Minibinder mutations against an Aquificota TetR family transcriptional regulator

Target sequence: MKYRFTMGRREREFQLRKREILDAALELFAKKGYAGTSMQEIAKEAEFAVGTLYKFFPTKEELYRELVLERARGIHDTLMSAFDEAEVIPLLKKIVQLKWQIMQENRVFLKLYFSELWETRFSLQQTLTGEVKQLYRRYFERLVWVFKRGVEEGVFKRKSPRLYALAFEGMVNNILLEALDEDSIGFLPEDVLDLFLNSILLEG

Starting binder sequence: RRRRMSAETRAAVRLAIALIRLLLDADDDDDGDAETRRRRRRLALALFVFVKFHTDDDDPLAREFRRLFRRFRRRNPSARIFR

Structure prediction before any mutation:
């Protein structure tokens, strides 16, 4: 009991410190860019000795990788919760709602990630894109199955479910990217979905 | 393992690439106001993201994507995409 309690507390403290470092890093990366930020600056911002920082993250590349993957996995898990909805249209509404919530709660991270996605120095972005692409593909294939259900149940016109999923993602994600830089874009998330659904509903 | 791009995905990627080209051509004309130019850049970015996540790196369409992306980056350093 004493042994297990001690390890549980130490692990919790380790994860809290790790998160503090990642939060400080996110703020600096967003302000100065990845290339313009040093491990020494991150340590100073997080109020750690730089030697302690290196115990958590051996390199800036490893720190950035952990930041991106932690956020991407959390975003993925939140978005995947929409698939617990039983009915197709409420499920699609939940996806749009969650995407809007994710954008609002992760604005700084998403701006950083998409600004740095195209950096091709070293193989860092290739590795990160691979795992993030895998998460996205899992989500996207589940979305295709939702549209397939909608067609089979007579909710949607009989068109390719994959084409529906591609169009839905293209429209919603483009509008979300527009909203990243502005507090308001002049319409509600449900307006976007209503526009899309009006074009594909079998009976309307 | 083995991944095959569906006919639908390939068509959507080709369309996205064509739209990116049109947006970059419009940006070269530089006849819009600052808000219009910013919206074109964000739309182009959204289309680049779409192509990146739906195209394998060894696909011929990825070569065209990379060419257009280099053109985009010359006009839009990462620090200027979100202002």
């Amino acid at each position: 009991m004493k042994y297990r309690f001690t390890m549980g507390r130490r692990e919790r403290e380790f994860q809290l410190r790790k998160r503090e470092i990642l939060d400080a890093a996110l703020e600096l990366f967003a302000k100065k860019g990845y290339a313009g930020t040093s491990m020494q600056e991150i340590a100073k911002e997080a109020e750690f000795a730089v030697g302690t920082l290196y115990k958590f993250f051996p390199t800036k590349e490893e720190l950035y990788r952990e930041l991106v993957l932690e956020r991407a996995r959390g975003i993925h898990d939140t978005l995947m919760s929409a698939f617990d909805e039983a009915e197709v249209i409420p499920l699609l509404k939940k996806i749009v709602q969650l995407k809007w919530q994710i954008m609002q709660e992760n604005r700084v991270f998403l701006k950083l990630y998409f600004s740095e996605l195209w950096e091709t120095r070293f193989s860092l972005q290739q590795t990160l894109t691979g795992e993030v692409k895998q998460l996205y593909r899992r989500y996207f294939e589940r979305l295709v199955w939702v549209f397939k259900r909608g067609v089979e149940e007579g909710v949607f016109k009989r068109k390719s479910p994959r084409l529906y999923a591609l169009a839905f993602e293209g429209m919603v994600n483009n509008i979300l990217l527009e909203a990243l830089d502005e507090d308001s874009i002049g319409f509600l998330p449900e307006d976007v979905l209503d526009l899309f659904l009006n074009s594909i509903l079998l009976e309307g | 393992r083995r991944r095959r791009m569906s006919a639908e995905t390939r068509a959507a990627v080709r369309l996205a690439i064509a739209l990116i080209r049109l947006l970059l051509d419009a940006d070269d004309d530089d006849d819009g106001d600052a808000e219009t130019r910013r919206r074109r850049r964000r739309l182009a970015l959204a289309l680049f993201v779409f192509v990146k996540f739906h195209t394998d790196d060894d696909d011929p369409l990825a070569r065209e994507f990379r060419r257009l992306f280099r053109r985009f980056r010359r006009r839009n350093p990462s620090a200027r995409i979100f202002r």

The site on this regulator is mostly helical. It offers hydrophobic side chains (F114, W118, Y136, F140, L166, L177), basic ones (K133, R137, R162) and an acidic patch (E178, D181, E182). The 83-residue binder meets it mainly through helix 2, with help from helices 1 and 3 and the C-terminal tail.

All structures and outcomes here come from computer prediction, with nothing measured at the bench. Each variant is built on and compared with the working design, the best so far, and its mutations are kept only if it improves on that design.

R42H/T55W is predicted to leave binding about the same. In binder helix 2, H42 replaces the arginine's salt bridges to the target's acidic patch with hydrogen bonds to E178 and D181. Binder position 55 holds target K133 through its backbone, which tryptophan can do as well as threonine.

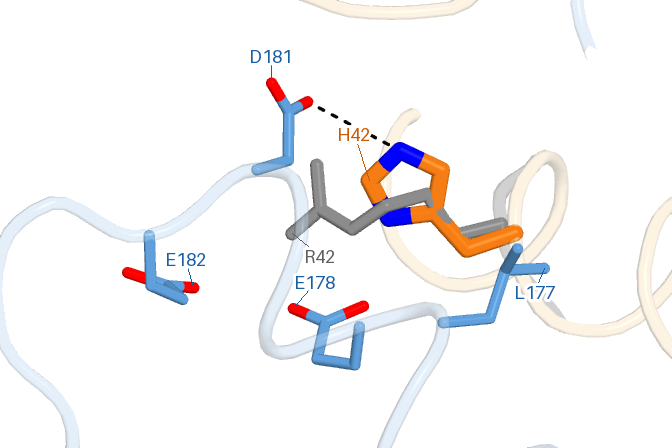
R42H near target L177, E178, D181 and E182, with the old side chain gray, the new one orange and target residues blue. Here and below, any dashes link polar atoms that lie close in one sampled model; the text goes by what most predictions agree on, which may be fewer bonds.

I81L/R83M is predicted to weaken binding. In the original binder tail, I81 only grazes target D181, while R83 forms a backbone hydrogen bond to it. The variant cannot be placed reliably. Losing a positive charge beside the acidic patch may contribute.

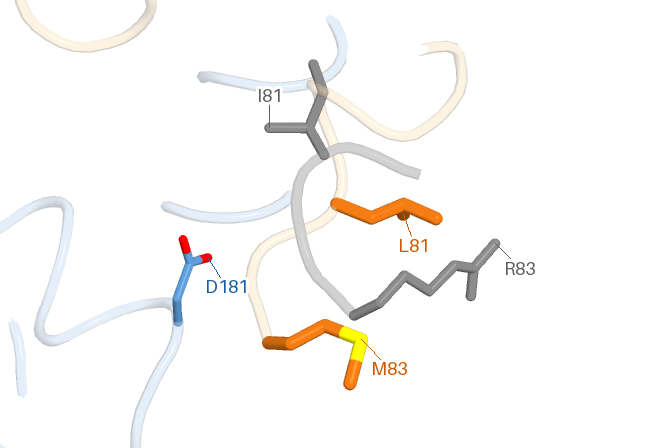
R83M and I81L with target D181.

For S6D/I81F, the computed effect is roughly neutral. Binder D6 gains a salt bridge to target R162, and F81 settles against target W118. Binder E8, K52 and S78 lose packing, however, which may offset those gains.

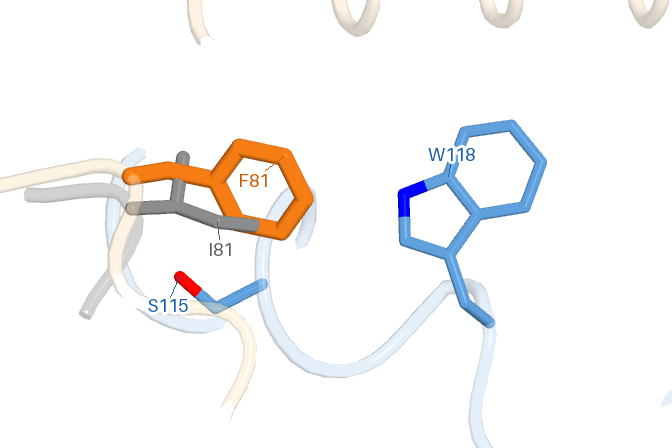
I81F with target S115 and W118.

T9Y/F69V is computed to be strongly unfavorable, and the binder's position becomes uncertain. Tyrosine adds bulk in helix 1, where T9 just reaches target R162 and L166. Valine removes the helix 3 ring that rests on target W118. Either crowding or lost packing could be responsible.

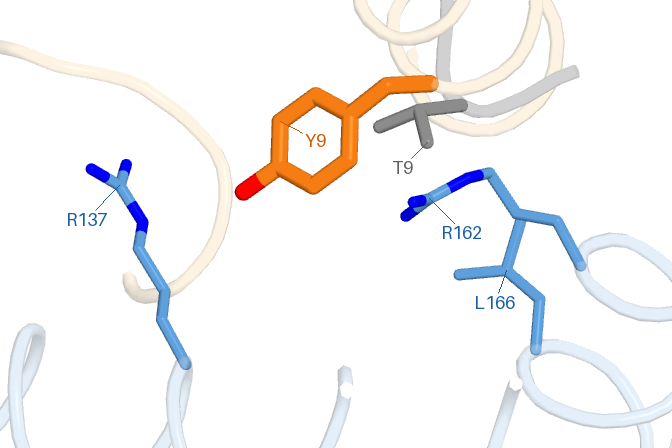
T9Y with target R137, R162 and L166.

R39V/V49G is predicted to diminish binding sharply, leaving no dependable model of the complex. Binder R39 pairs with target E178 and E182, and V49 packs against target F114. The mutations remove both the charge and the hydrophobic side chain, and glycine may also loosen helix 2.

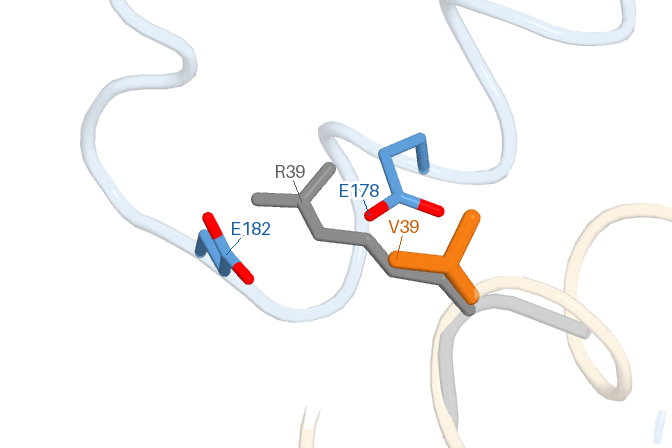
R39V with target E178 and E182, the variant laid onto the earlier design's pose.

With L45G/R73S, binding is predicted to weaken. In the working design, L45 lies against target L177, and R73 reaches from helix 3 to hydrogen-bond with the backbone of target W118. The replacements are probably too short for these roles, though no trustworthy pose is available to show it.

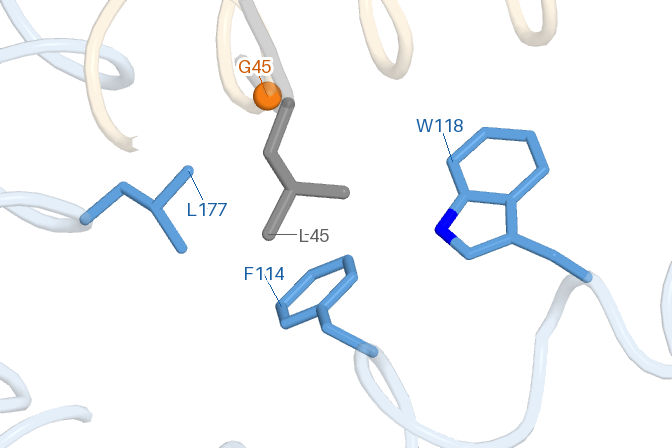
L45G with target F114, W118 and L177, the variant laid onto the earlier design's pose.

R38H/R70E is predicted to strengthen binding. Binder H38 hydrogen-bonds to target D181, which the arginine only brushes, and E70 rests on target F122, where R70 has no lasting contact. Binder R41 and L45 also gain packing on target W118 and F114, respectively, while K52 and F65 leave W118. The credit cannot be divided between the mutations, and both enter the working design.

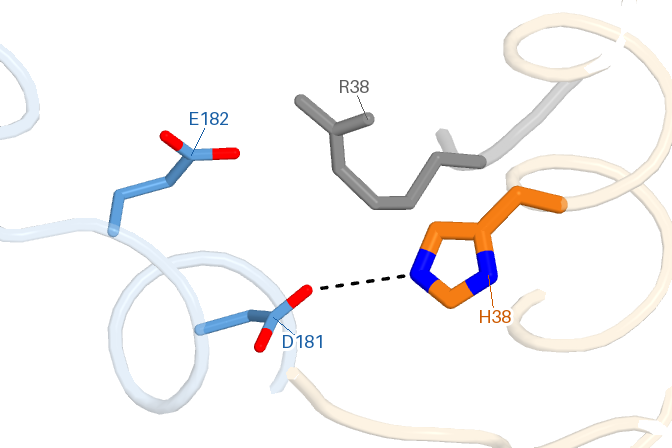
R38H with target D181 and E182.

F82H/R83A is computed to be highly unfavorable, with no reliable placement. Binder F82 nestles among target K111, F114, L177, L180 and D181, a largely nonpolar setting that probably suits the smaller, more polar histidine poorly. Alanine also removes the R83 side chain that lies against target D181.

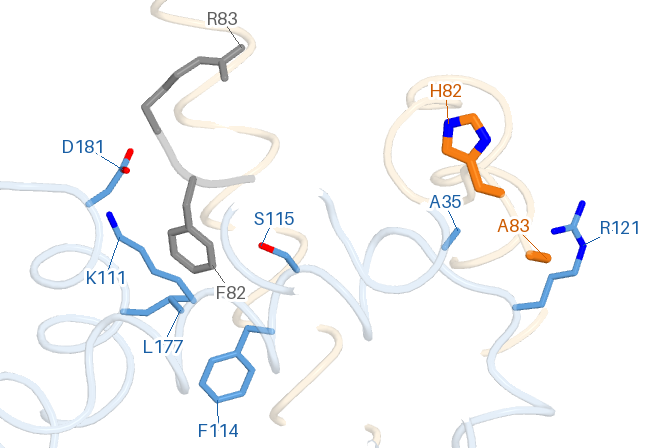
F82H and R83A with target residues including K111, F114, L177 and D181, the variant laid onto the earlier design's pose.

For V49L/I81H, the prediction is much weaker binding and an uncertain pose. Binder V49 packs on target F114, and I81 now packs on target W118. Histidine makes the latter spot more polar. Both a smaller and a larger residue at 49 have fared badly, which could reflect a close fit for valine, but neither is tested alone.

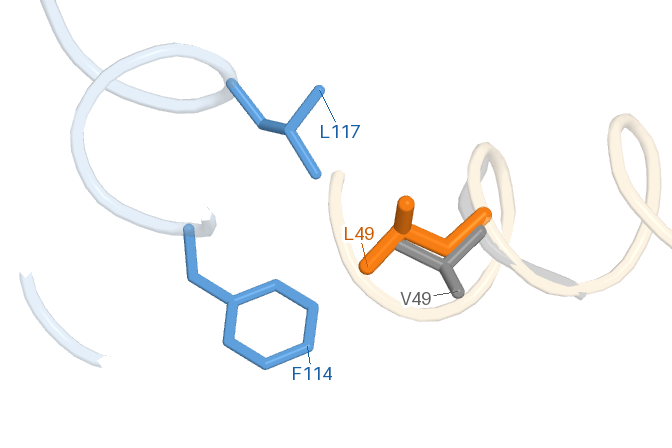
V49L with target F114 and L117.

F53L/H54N is predicted to weaken binding greatly. At the end of binder helix 2, L53 keeps target Y136 but loses the phenylalanine's packing on V132 and K133. Binder H54 hydrogen-bonds to target Y136 and packs against Y136, F140 and L166, whereas N54 makes no stable contact. Asparagine is polar too, but lacks a ring to lay against these side chains.

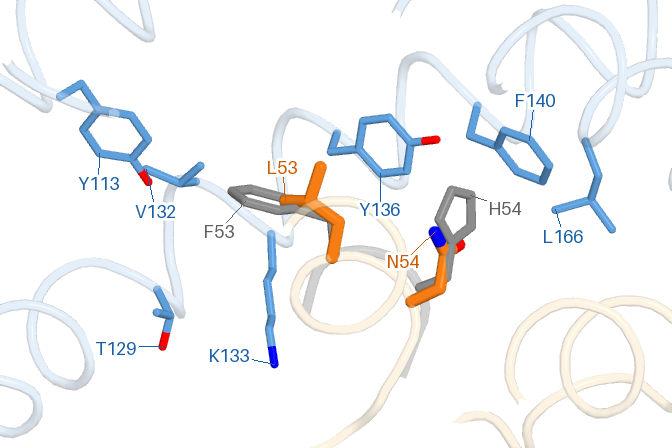
F53L and H54N with target residues including V132, K133, Y136, F140 and L166.

A large loss of binding is predicted for E8N/F82E, which has no dependable pose. Binder E8 hydrogen-bonds to target S160 and packs along R162 and L163, and the shorter, neutral asparagine may not reach. E82 would put a negative charge in the phenylalanine's nonpolar seat beside target D181, a likely mismatch.

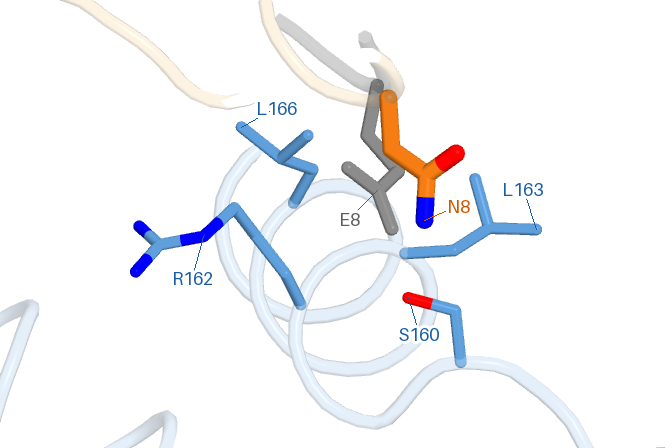
E8N with target S160, R162, L163 and L166, the variant laid onto the earlier design's pose.

L45F/R73Q is computed to be unfavorable. Binder F45 touches target F114 and W118 just as the leucine does. Q73 keeps the hydrogen bond to the backbone of target W118 but loses the arginine's packing on that residue. These small differences do not clearly explain the result.

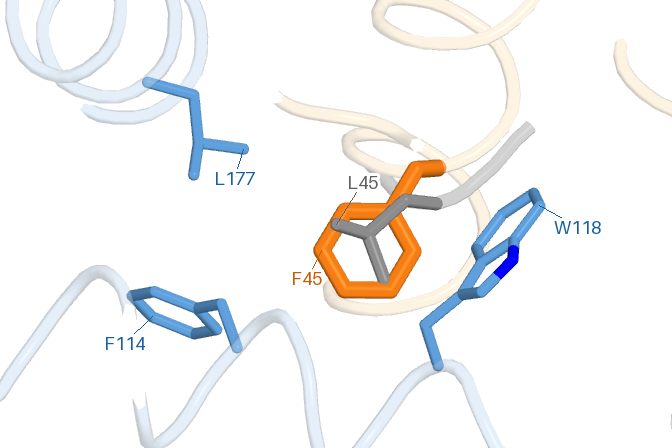
L45F with target F114, W118 and L177.

D56Y/R73K is predicted to diminish binding. In the loop after binder helix 2, Y56 packs on target R137 but gives up the aspartate's salt bridge. K73 packs on target W118 without the backbone hydrogen bond. Arginine may suit position 73 because it does both jobs, although every replacement there comes with a second mutation.

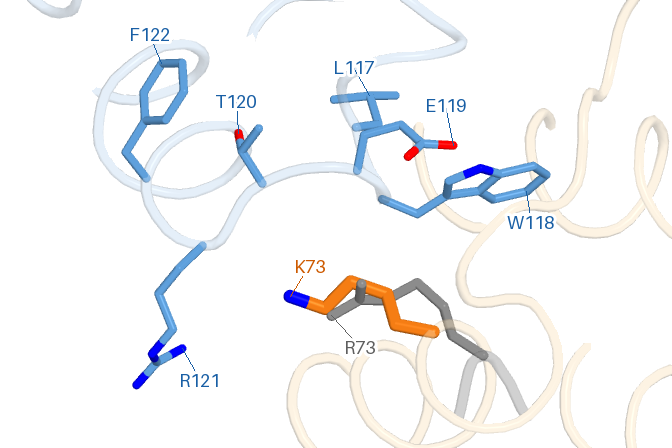
R73K with target residues L117 through F122, including W118.

L24I/F53L is predicted to boost binding. Binder position 24, in helix 1, has no sustained target contact before or after. L53 trades target V132 for L128, keeps K133 and Y136, and adds a backbone hydrogen bond to R137. Binder K52 also reaches target L128, while H38 loses its bond to target D181. The flexible leucine may let the helix end settle differently. Since F53L is tolerated here, H54N is the likelier cause of the loss in F53L/H54N. This variant becomes the working design.

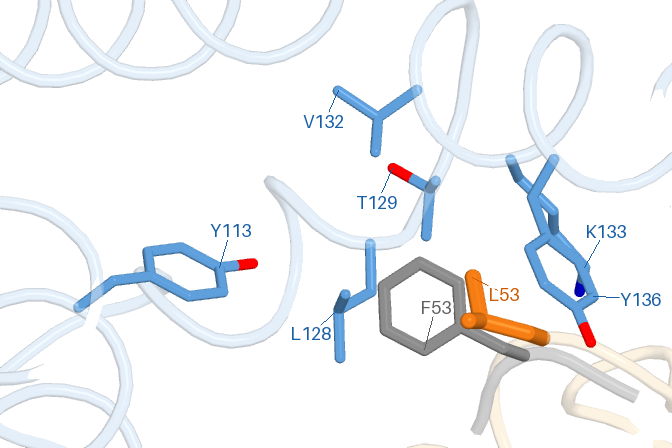
F53L with target residues including L128, V132, K133 and Y136.

With H38R/A46G, binding is predicted to strengthen. Binder position 38 returns to arginine, and neither side chain now contacts the target steadily. A46 skims target N174 and L177, and G46 only L177, while neighboring binder L45 regains target W118. Removing the methyl group might let helix 2 sit closer, but the contacts say little. Both mutations are carried forward.

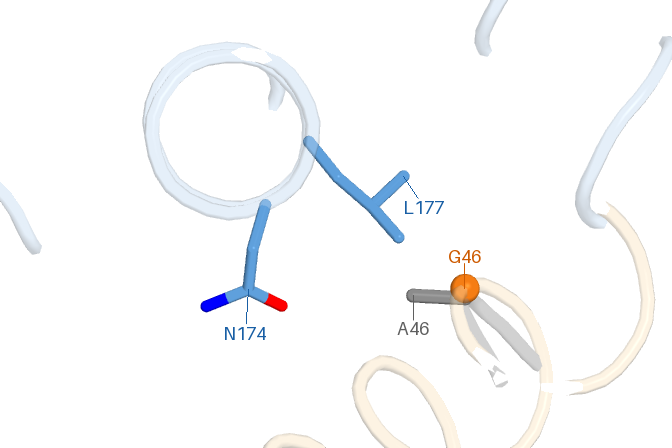
A46G with target N174 and L177.

D31E/E35A makes no appreciable difference to predicted binding. Binder loop position 31 stays clear of the target, and alanine at 35 gives up only a glancing contact with target S184. Both positions appear peripheral.

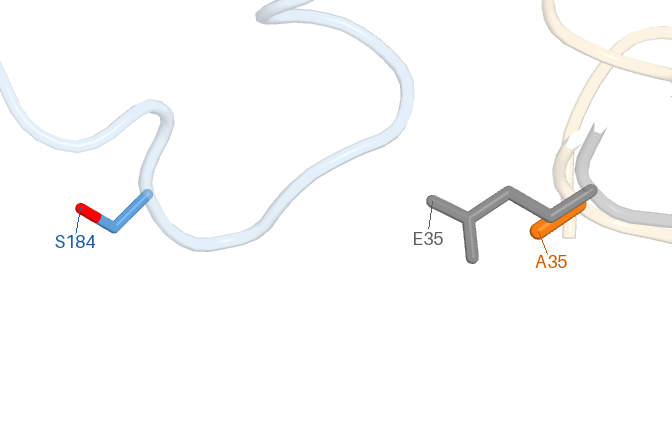
E35A with target S184.

F72G/A79K is computed to be very unfavorable. Binder F72 packs on target W118 and A79 grazes it, but neither replacement holds a contact. Binder F69 and R73 also lose their packing and hydrogen bond there, so glycine may be unsettling helix 3. New salt bridges from binder R38 and R39 to the target's acidic patch do not compensate.

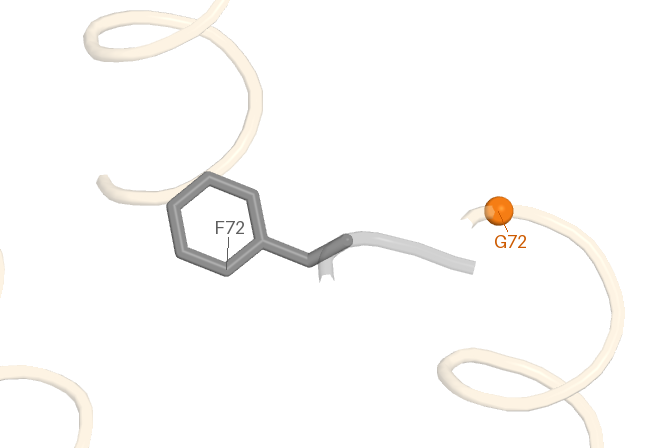
F72G, with the old binder laid onto the new pose and no target residue close enough to be drawn.

The best design overall is the one produced by H38R/A46G. It differs from the start by L24I/A46G/F53L/R70E, is predicted to bind far more strongly, and has a confidently modelled interface.

Final binder sequence: RRRRMSAETRAAVRLAIALIRLLIDADDDDDGDAETRRRRRRLALGLFVFVKLHTDDDDPLAREFRRLFERFRRRNPSARIFR

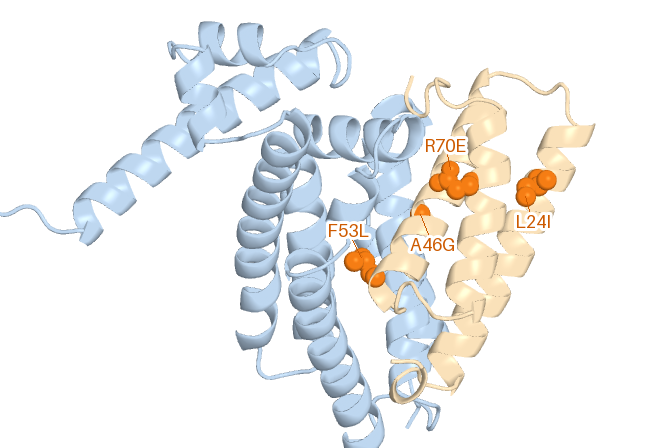
The whole final complex, with the target pale blue, the binder pale orange and side chains that differ from the start as orange spheres.

The predictions favor a binder that surrounds target W118, using hydrophobic L45, F69, F72 and I81 together with R41 and R73, the last also bonding to its backbone. They favor phenylalanine at binder 82, against target F114, L177 and L180, and a compact valine at 49, which ends up on target L128. Near target Y136 and F140, the preferred binder residues are leucine at 53 and histidine at 54, whose ring both packs and hydrogen-bonds. Polar contacts complete the interface: binder E8 with target S160, D56 with target R137, and R42 with target E178 and D181, where histidine also appears tolerated.

Because the mutations come in pairs, these preferences are inferences. The predictions argue against cutting back the side chains around target W118, putting polar or acidic residues at binder 82, and replacing H54 or R73. Glycine appears acceptable at binder 46, where alanine has little contact to lose, but is best avoided at the packing positions 45, 49 and 72.